User: How can a small protein cover a patch of oily side chains and exposed backbone while accommodating the charges around its rim? That is the problem at this site on ATP synthase subunit delta from Bacteroidales.

Target: MNTGIIASRYATALLRYTEETGGGERVCAQVRQLLRQPGERPGKLEPELERLTRLLVKNGRLEDVRFIFRSFIAMYYRSRGIRVARLVTAVPSPELERKLRTVLEKQFGGDVLIESDVNPDLLGGFTLEVDDYLLDASVRRQIETIRRQFVISNNRIV

Starting minibinder: MTPFEEMRADLLKARTIFEFEEIYARRQGEIVARGASRADQARMIEVAGEVLETLFARGIRIRRPKGSR

In silico complex, binder last:
Amino acid sequence: MNTGIIASRYATALLRYTEETGGGERVCAQVRQLLRQPGERPGKLEPELERLTRLLVKNGRLEDVRFIFRSFIAMYYRSRGIRVARLVTAVPSPELERKLRTVLEKQFGGDVLIESDVNPDLLGGFTLEVDDYLLDASVRRQIETIRRQFVISNNRIV
Amino acid sequence: MTPFEEMRADLLKARTIFEFEEIYARRQGEIVARGASRADQARMIEVAGEVLETLFARGIRIRRPKGSR
Repeated sequence: MNTGIIASRYATALLRYTEETGGGERVCAQVRQLLRQPGERPGKLEPELERLTRLLVKNGRLEDVRFIFRSFIAMYYRSRGIRVARLVTAVPSPELERKLRTVLEKQFGGDVLIESDVNPDLLGGFTLEVDDYLLDASVRRQIETIRRQFVISNNRIV
Repeated sequence: MTPFEEMRADLLKARTIFEFEEIYARRQGEIVARGASRADQARMIEVAGEVLETLFARGIRIRRPKGSR
């Protein structure tokens, strides 16, 4: 059974737990926090996440938890009509986040939630992902573009 | 003119988001090659945000690339 199908099943279970309790926003906020800081755990997990974690441990699926969390976030916001954009920057950039939210809400005509993260491995710049579009203004992309053009020119294997 | 002001001026010439990406990558590469500090990286991102606001006000849009597979 592939990881995507497994992640969908557990994400659906988590969504149902939040529907039972009415805690969707609260649980979603904690899931986003956990994904942003993967080596750090909060002192108190939300009850729905404790329930999910016990199930994952019982079924030997705890290693899939990050896929499950991402699937849950997508399901939750899709049900609420909120478009999610992901912003990754090489250094903390709160002003860019604010400006992009305003721009995207105006362009799409609706609420946009920006998930921000800082990743120095970009070496510089930022990426913005929304729907099926990626704006990649990172140093990493510049290096990869040069490498790909070199490979294509010299041996036609990409 | 500072390298950041040159970057801003070039970025404002972009007529598509793809041109923005190309210009940003080139100018960023030049600044990074000279040893960009964290403050320089933050300043380049700040310039990008200011320019993106202007370009989107002019009607440039984020859209799906044509011909993707």

Reply: It has to match both shape and polarity. All structures and outcomes here are computed predictions, not measurements. Each mutant is compared with the working design, the best binder so far.

User: Any binding benefit from E to L at binder position 53?

Reply: None. It's a large predicted liability. E53, on the binder's third helix, rests against target K99 and forms a salt bridge with it. Leucine cannot pair with that charge, which may be why the mutant has no reliable placement.

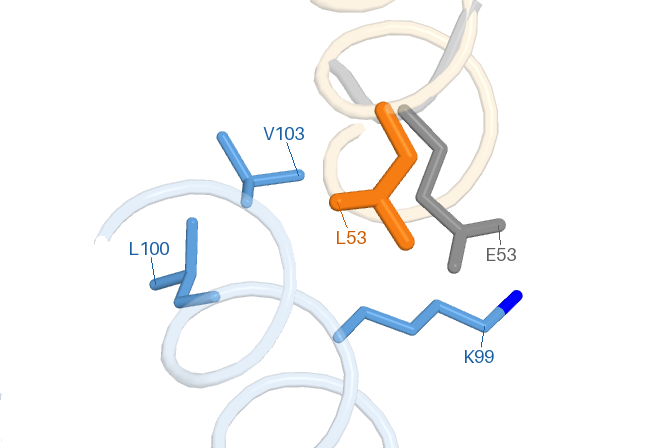
E to L at position 53, overlaid on the working design's pose, with the old side chain gray, the new orange, and target K99, L100 and V103 blue. In every panel, a dashed line is a polar contact in that particular model; the text goes by what most predictions agree on, which may be fewer bonds.

User: Sort L to Y at position 52: stronger binder, weaker binder, or no change?

Reply: Much weaker, as modelled. Binder L52 lies against target L135, and with tyrosine the docking becomes uncertain. A bulky ring with a polar hydroxyl probably suits this oily contact poorly.

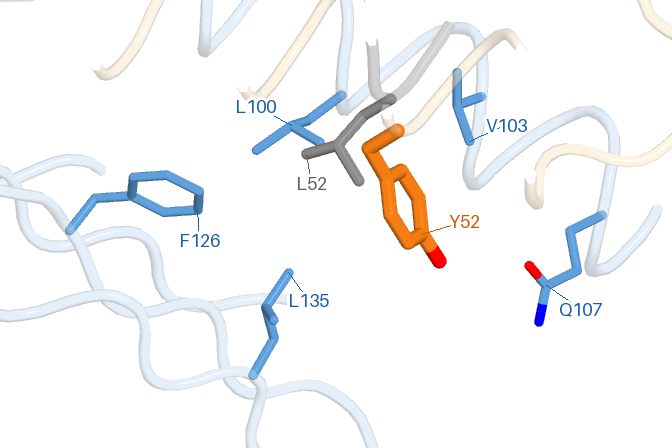
L to Y at position 52, overlaid on the working design's pose near target F126 and L135.

User: Judge E to D at position 53: does binding drop?

Reply: Yes, predicted binding drops steeply, and no dependable complex emerges. Aspartate keeps the charge but is one carbon shorter, suggesting that reach toward target K99 matters too.

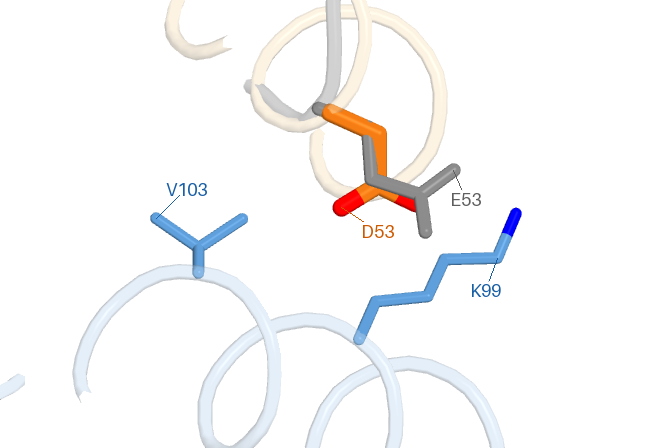
E to D at position 53, overlaid on the working design's pose near target K99 and V103.

User: Your verdict on I to D at position 62: tighter, looser, or the same?

Reply: Far looser, by prediction. In the binder's tail loop, I62 touches target Y133 and hydrogen-bonds through its backbone to target Q107. The mutant's placement is unclear, but aspartate would plausibly bring a water-loving charge into nonpolar surroundings.

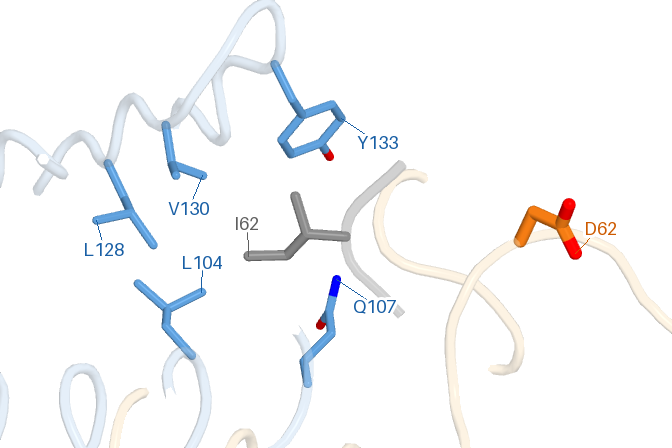
I to D at position 62, overlaid on the working design's pose near target L104, Q107 and Y133.

User: Does A to V at position 42 reduce binding?

Reply: No, computed binding holds. Either side chain only grazes target V91. Binder I62 adds packing against target L104 and Q107, without a clear benefit, so alanine stays.

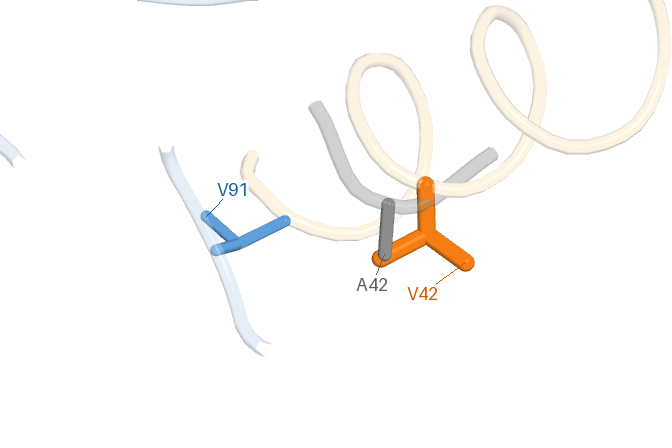
A to V at position 42, with target V91.

User: Is anything gained from E to Y at position 53?

Reply: Nothing. It's a severe predicted setback, with no trustworthy bound arrangement. Tyrosine has length but no negative charge for target K99. All three replacements suggest that this position needs glutamate's combination of the two.

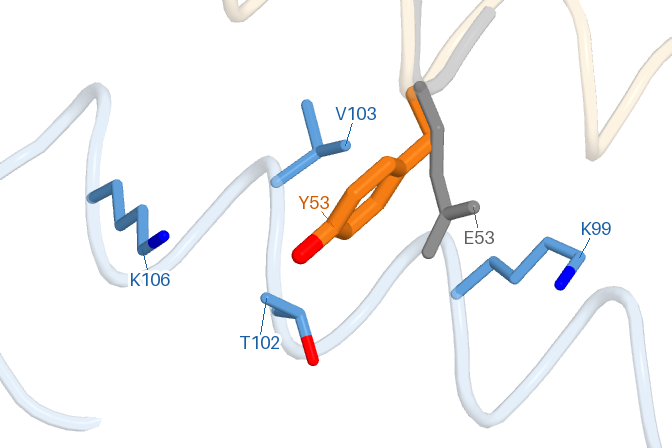
E to Y at position 53, with target K99, V103 and K106.

User: Where does I to R at position 17 belong: stronger, weaker, or unchanged?

Reply: Much weaker, in the prediction. I17, on the binder's second helix, makes a hydrophobic contact with target L135. Arginine leaves the docking unresolved, perhaps because its charged tip is costly to bury there.

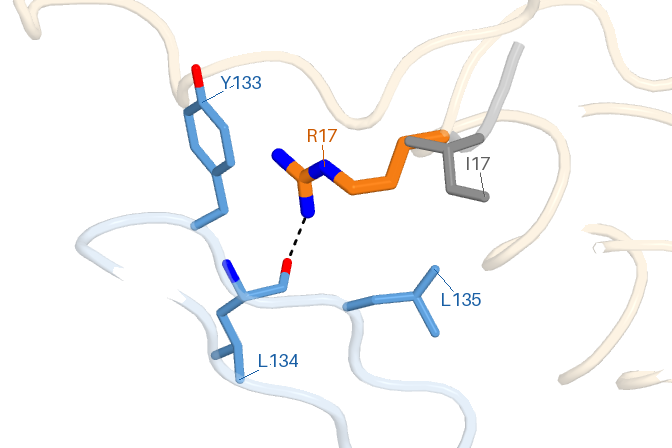
I to R at position 17, with target Y133, L134 and L135.

User: With R to E at position 26, does binding fall?

Reply: No, it is expected to hold steady. Binder R26 only brushes target Q142, and glutamate finds no lasting partner. Binder A25 also loses its contact with that glutamine, apparently at little cost. The working design keeps arginine.

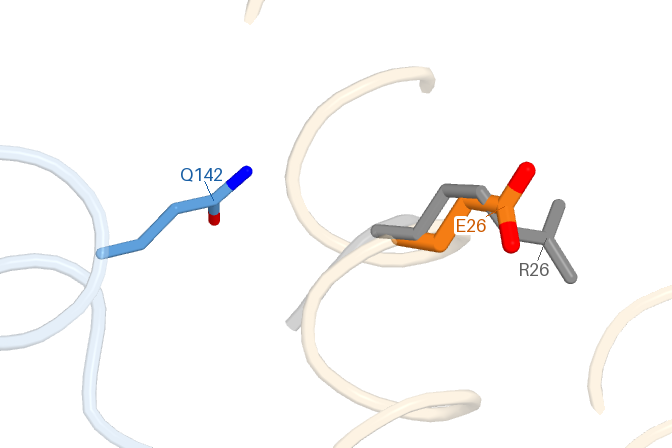
R to E at position 26, with target Q142.

User: Tighter, looser, or the same for I to K at position 17?

Reply: Far looser, as computed, and the binder cannot be placed with confidence. Lysine is slimmer than arginine, but it too puts a charge where isoleucine meets target L135, a likely mismatch.

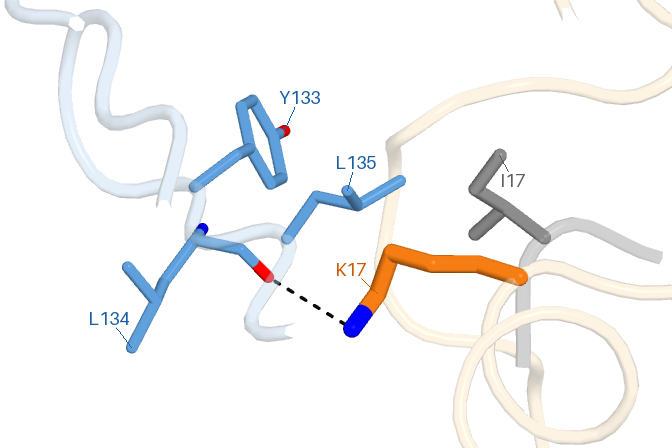
I to K at position 17, with target Y133, L134 and L135.

User: Does E to R at position 21 weaken binding?

Reply: No, it increases predicted binding, and R21 joins the working design. Binder E21 touches target L135, D136 and R141, with a hydrogen bond to the D136 backbone and a salt bridge to R141. Arginine still lies along L135 and D136, but loses both bonds and sits near the like charge of R141. Binder Y24 gains contact with target F126, yet these contacts don't readily explain the improvement.

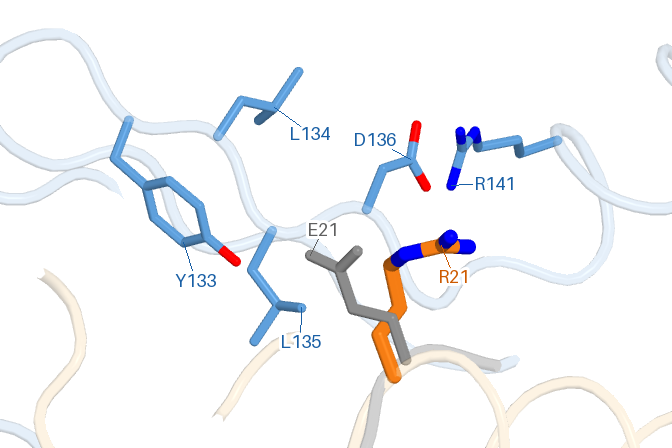
E to R at position 21, with target L135, D136 and R141.

User: Any benefit from I to W at position 17?

Reply: None. It carries a heavy predicted penalty. Binder I17 now nestles against target Y133 and L135, whereas tryptophan yields no convincing fit. Being hydrophobic seems insufficient here, so size and shape probably matter as well.

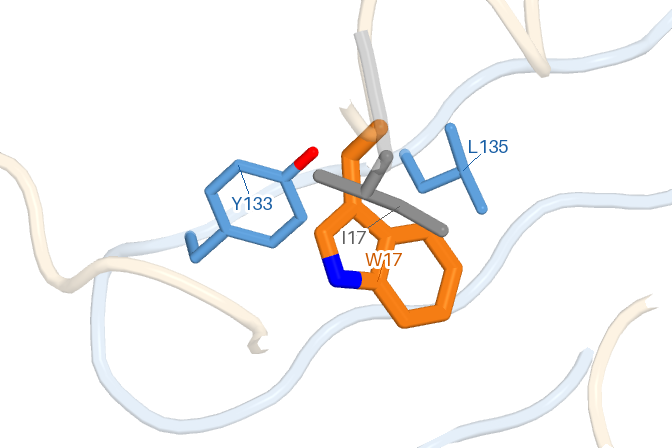
I to W at position 17, with target Y133 and L135.

User: Classify R to D at position 21: stronger, weaker, or no change?

Reply: Much weaker, as modelled, with no settled binding position. Aspartate could in principle attract target R141, but may be too short to lie along target L135 and D136 as both glutamate and arginine do.

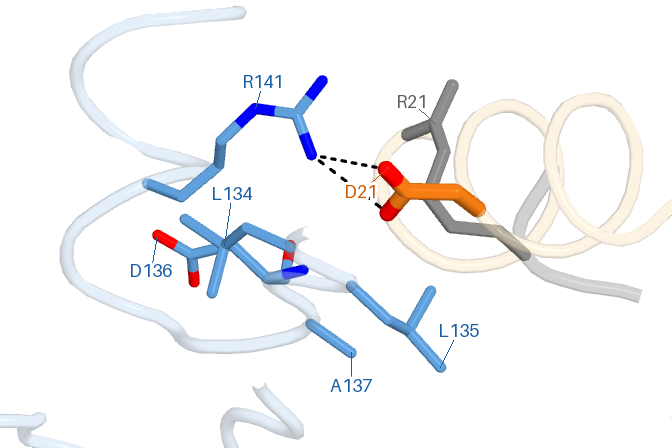
R to D at position 21, with target L135, D136 and R141.

User: Judge E to D at position 50: does binding drop?

Reply: No, predicted binding climbs, and D50 is carried forward. Binder E50 scarcely meets target K99, while aspartate forms a salt bridge with it. The shorter side chain seems to position its charge well enough to outweigh repulsion from nearby target E95.

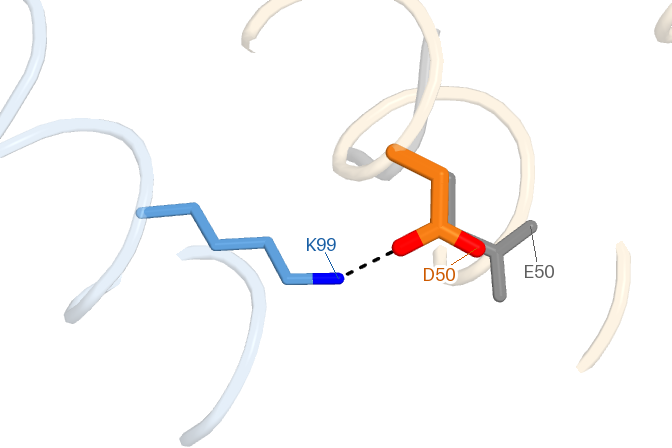
E to D at position 50, with target K99.

User: What's the verdict on R to L at position 63?

Reply: Looser, by prediction. Binder R63 only skims target Q107. Leucine contacts target L104, V130 and Y133, and its backbone hydrogen-bonds to Q107. Binder F56 and I62 also gain target K106 and V103, respectively. However, binder Y24 loses target F126 and binder I62 loses target Y133, so the rearrangement may cost more than it provides.

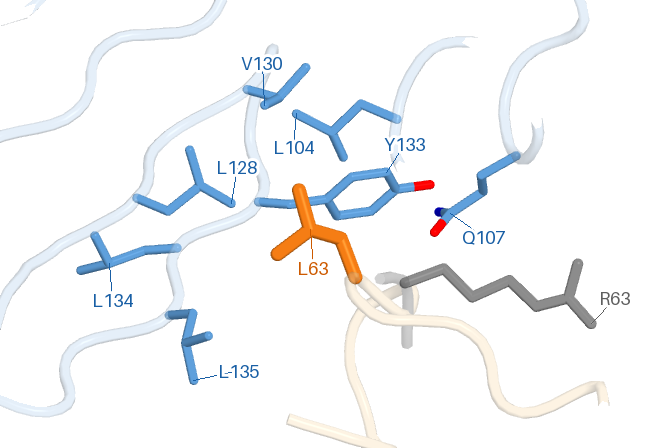
R to L at position 63, with target L104, Q107, V130 and Y133.

User: Does R to W at position 61 reduce binding?

Reply: Yes, it greatly reduces computed binding. Both side chains lean on target Q107, and binder F56, I62 and R63 gain contacts with target K106, V103 and Y133, respectively. The contacts leave this loss unexplained.

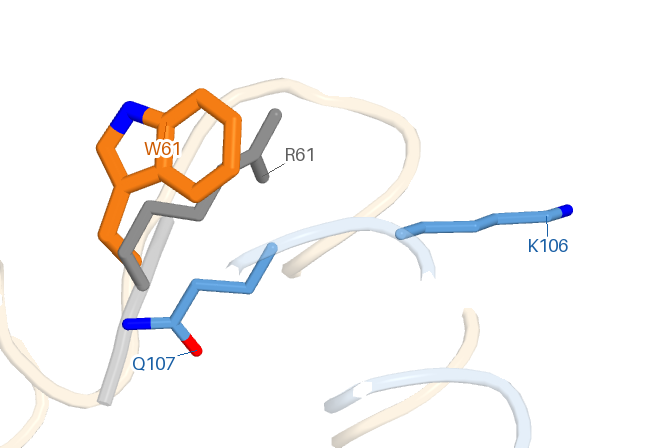
R to W at position 61, with target K106 and Q107.

User: Does V to I at position 32 bring any benefit?

Reply: No benefit and no harm are predicted. Both residues make only glancing contact with target V139, so the extra carbon seems to bury little. Valine stays.

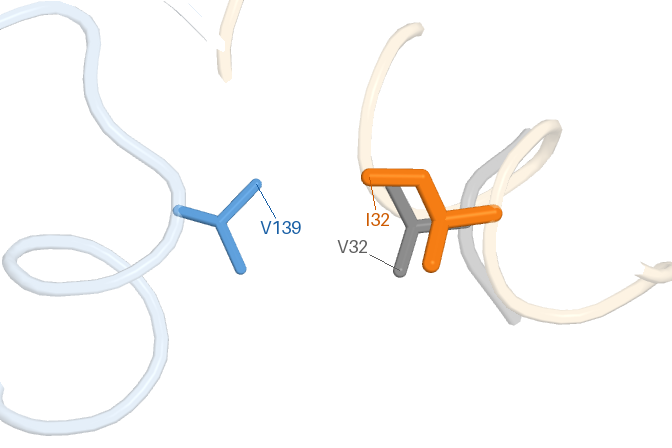
V to I at position 32, with target V139.

User: Sort I to L at position 45: stronger, weaker, or no change?

Reply: A stronger binder, as predicted, and L45 enters the working design. Binder I45 sits against target L96 and G125. Leucine keeps these and also reaches target T89, S93 and F126. Binder Q41 gains contact with target V91, while binder A48 loses target F126. Branching farther from the backbone probably lets leucine fit this surface better.

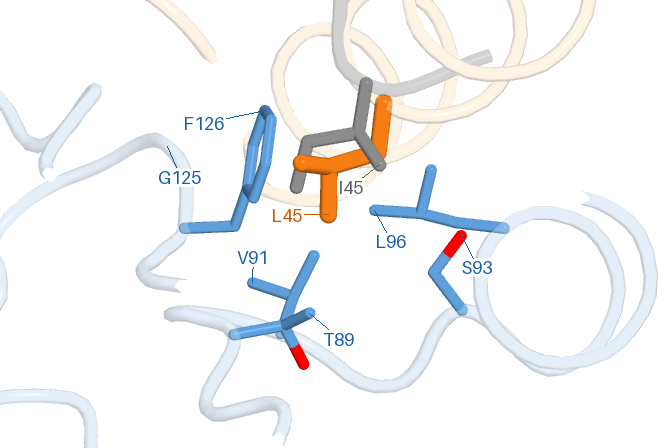
I to L at position 45, with target T89, S93, L96, G125 and F126.

User: Which design is best overall?

Reply: The one combining E to R at position 21, E to D at position 50 and I to L at position 45. Its predicted binding is far better than the starting design's, and its interface is modelled with confidence.

Its sequence: MTPFEEMRADLLKARTIFEFREIYARRQGEIVARGASRADQARMLEVAGDVLETLFARGIRIRRPKGSR

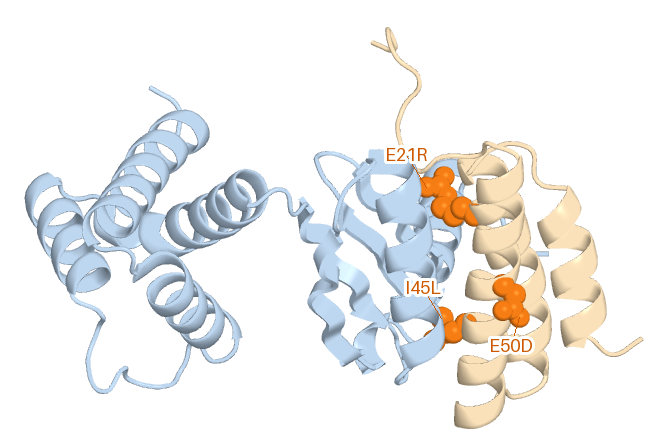
The whole final complex, with the target pale blue, the binder pale orange, and the changed binder side chains R21, L45 and D50 as orange spheres.

User: What does this target want from a binder?

Reply: The predictions favor well-fitted aliphatic side chains: binder I17 against target L135, binder L45 against target L96 and F126, and leucine over tyrosine at position 52. Position 21 appears to need length more than a particular charge. Near target K99, acids are favored, a short one at binder position 50, which makes the final salt bridge, and a longer one at 53.

Binder Q28 hydrogen-bonds to the backbone of target G125 and A137, binder F56 covers target V103, and binder R64 pairs with target D132, though no mutant tests these positions. In the binder's tail, the predictions favor keeping R61, I62 and R63 beside target Q107 and Y133.

They argue against positive charge or a large ring at binder position 17, aspartate at 21, 53 or 62, leucine or tyrosine at 53, tryptophan at 61 and leucine at 63. The changes at peripheral positions 26, 32 and 42 make little predicted difference.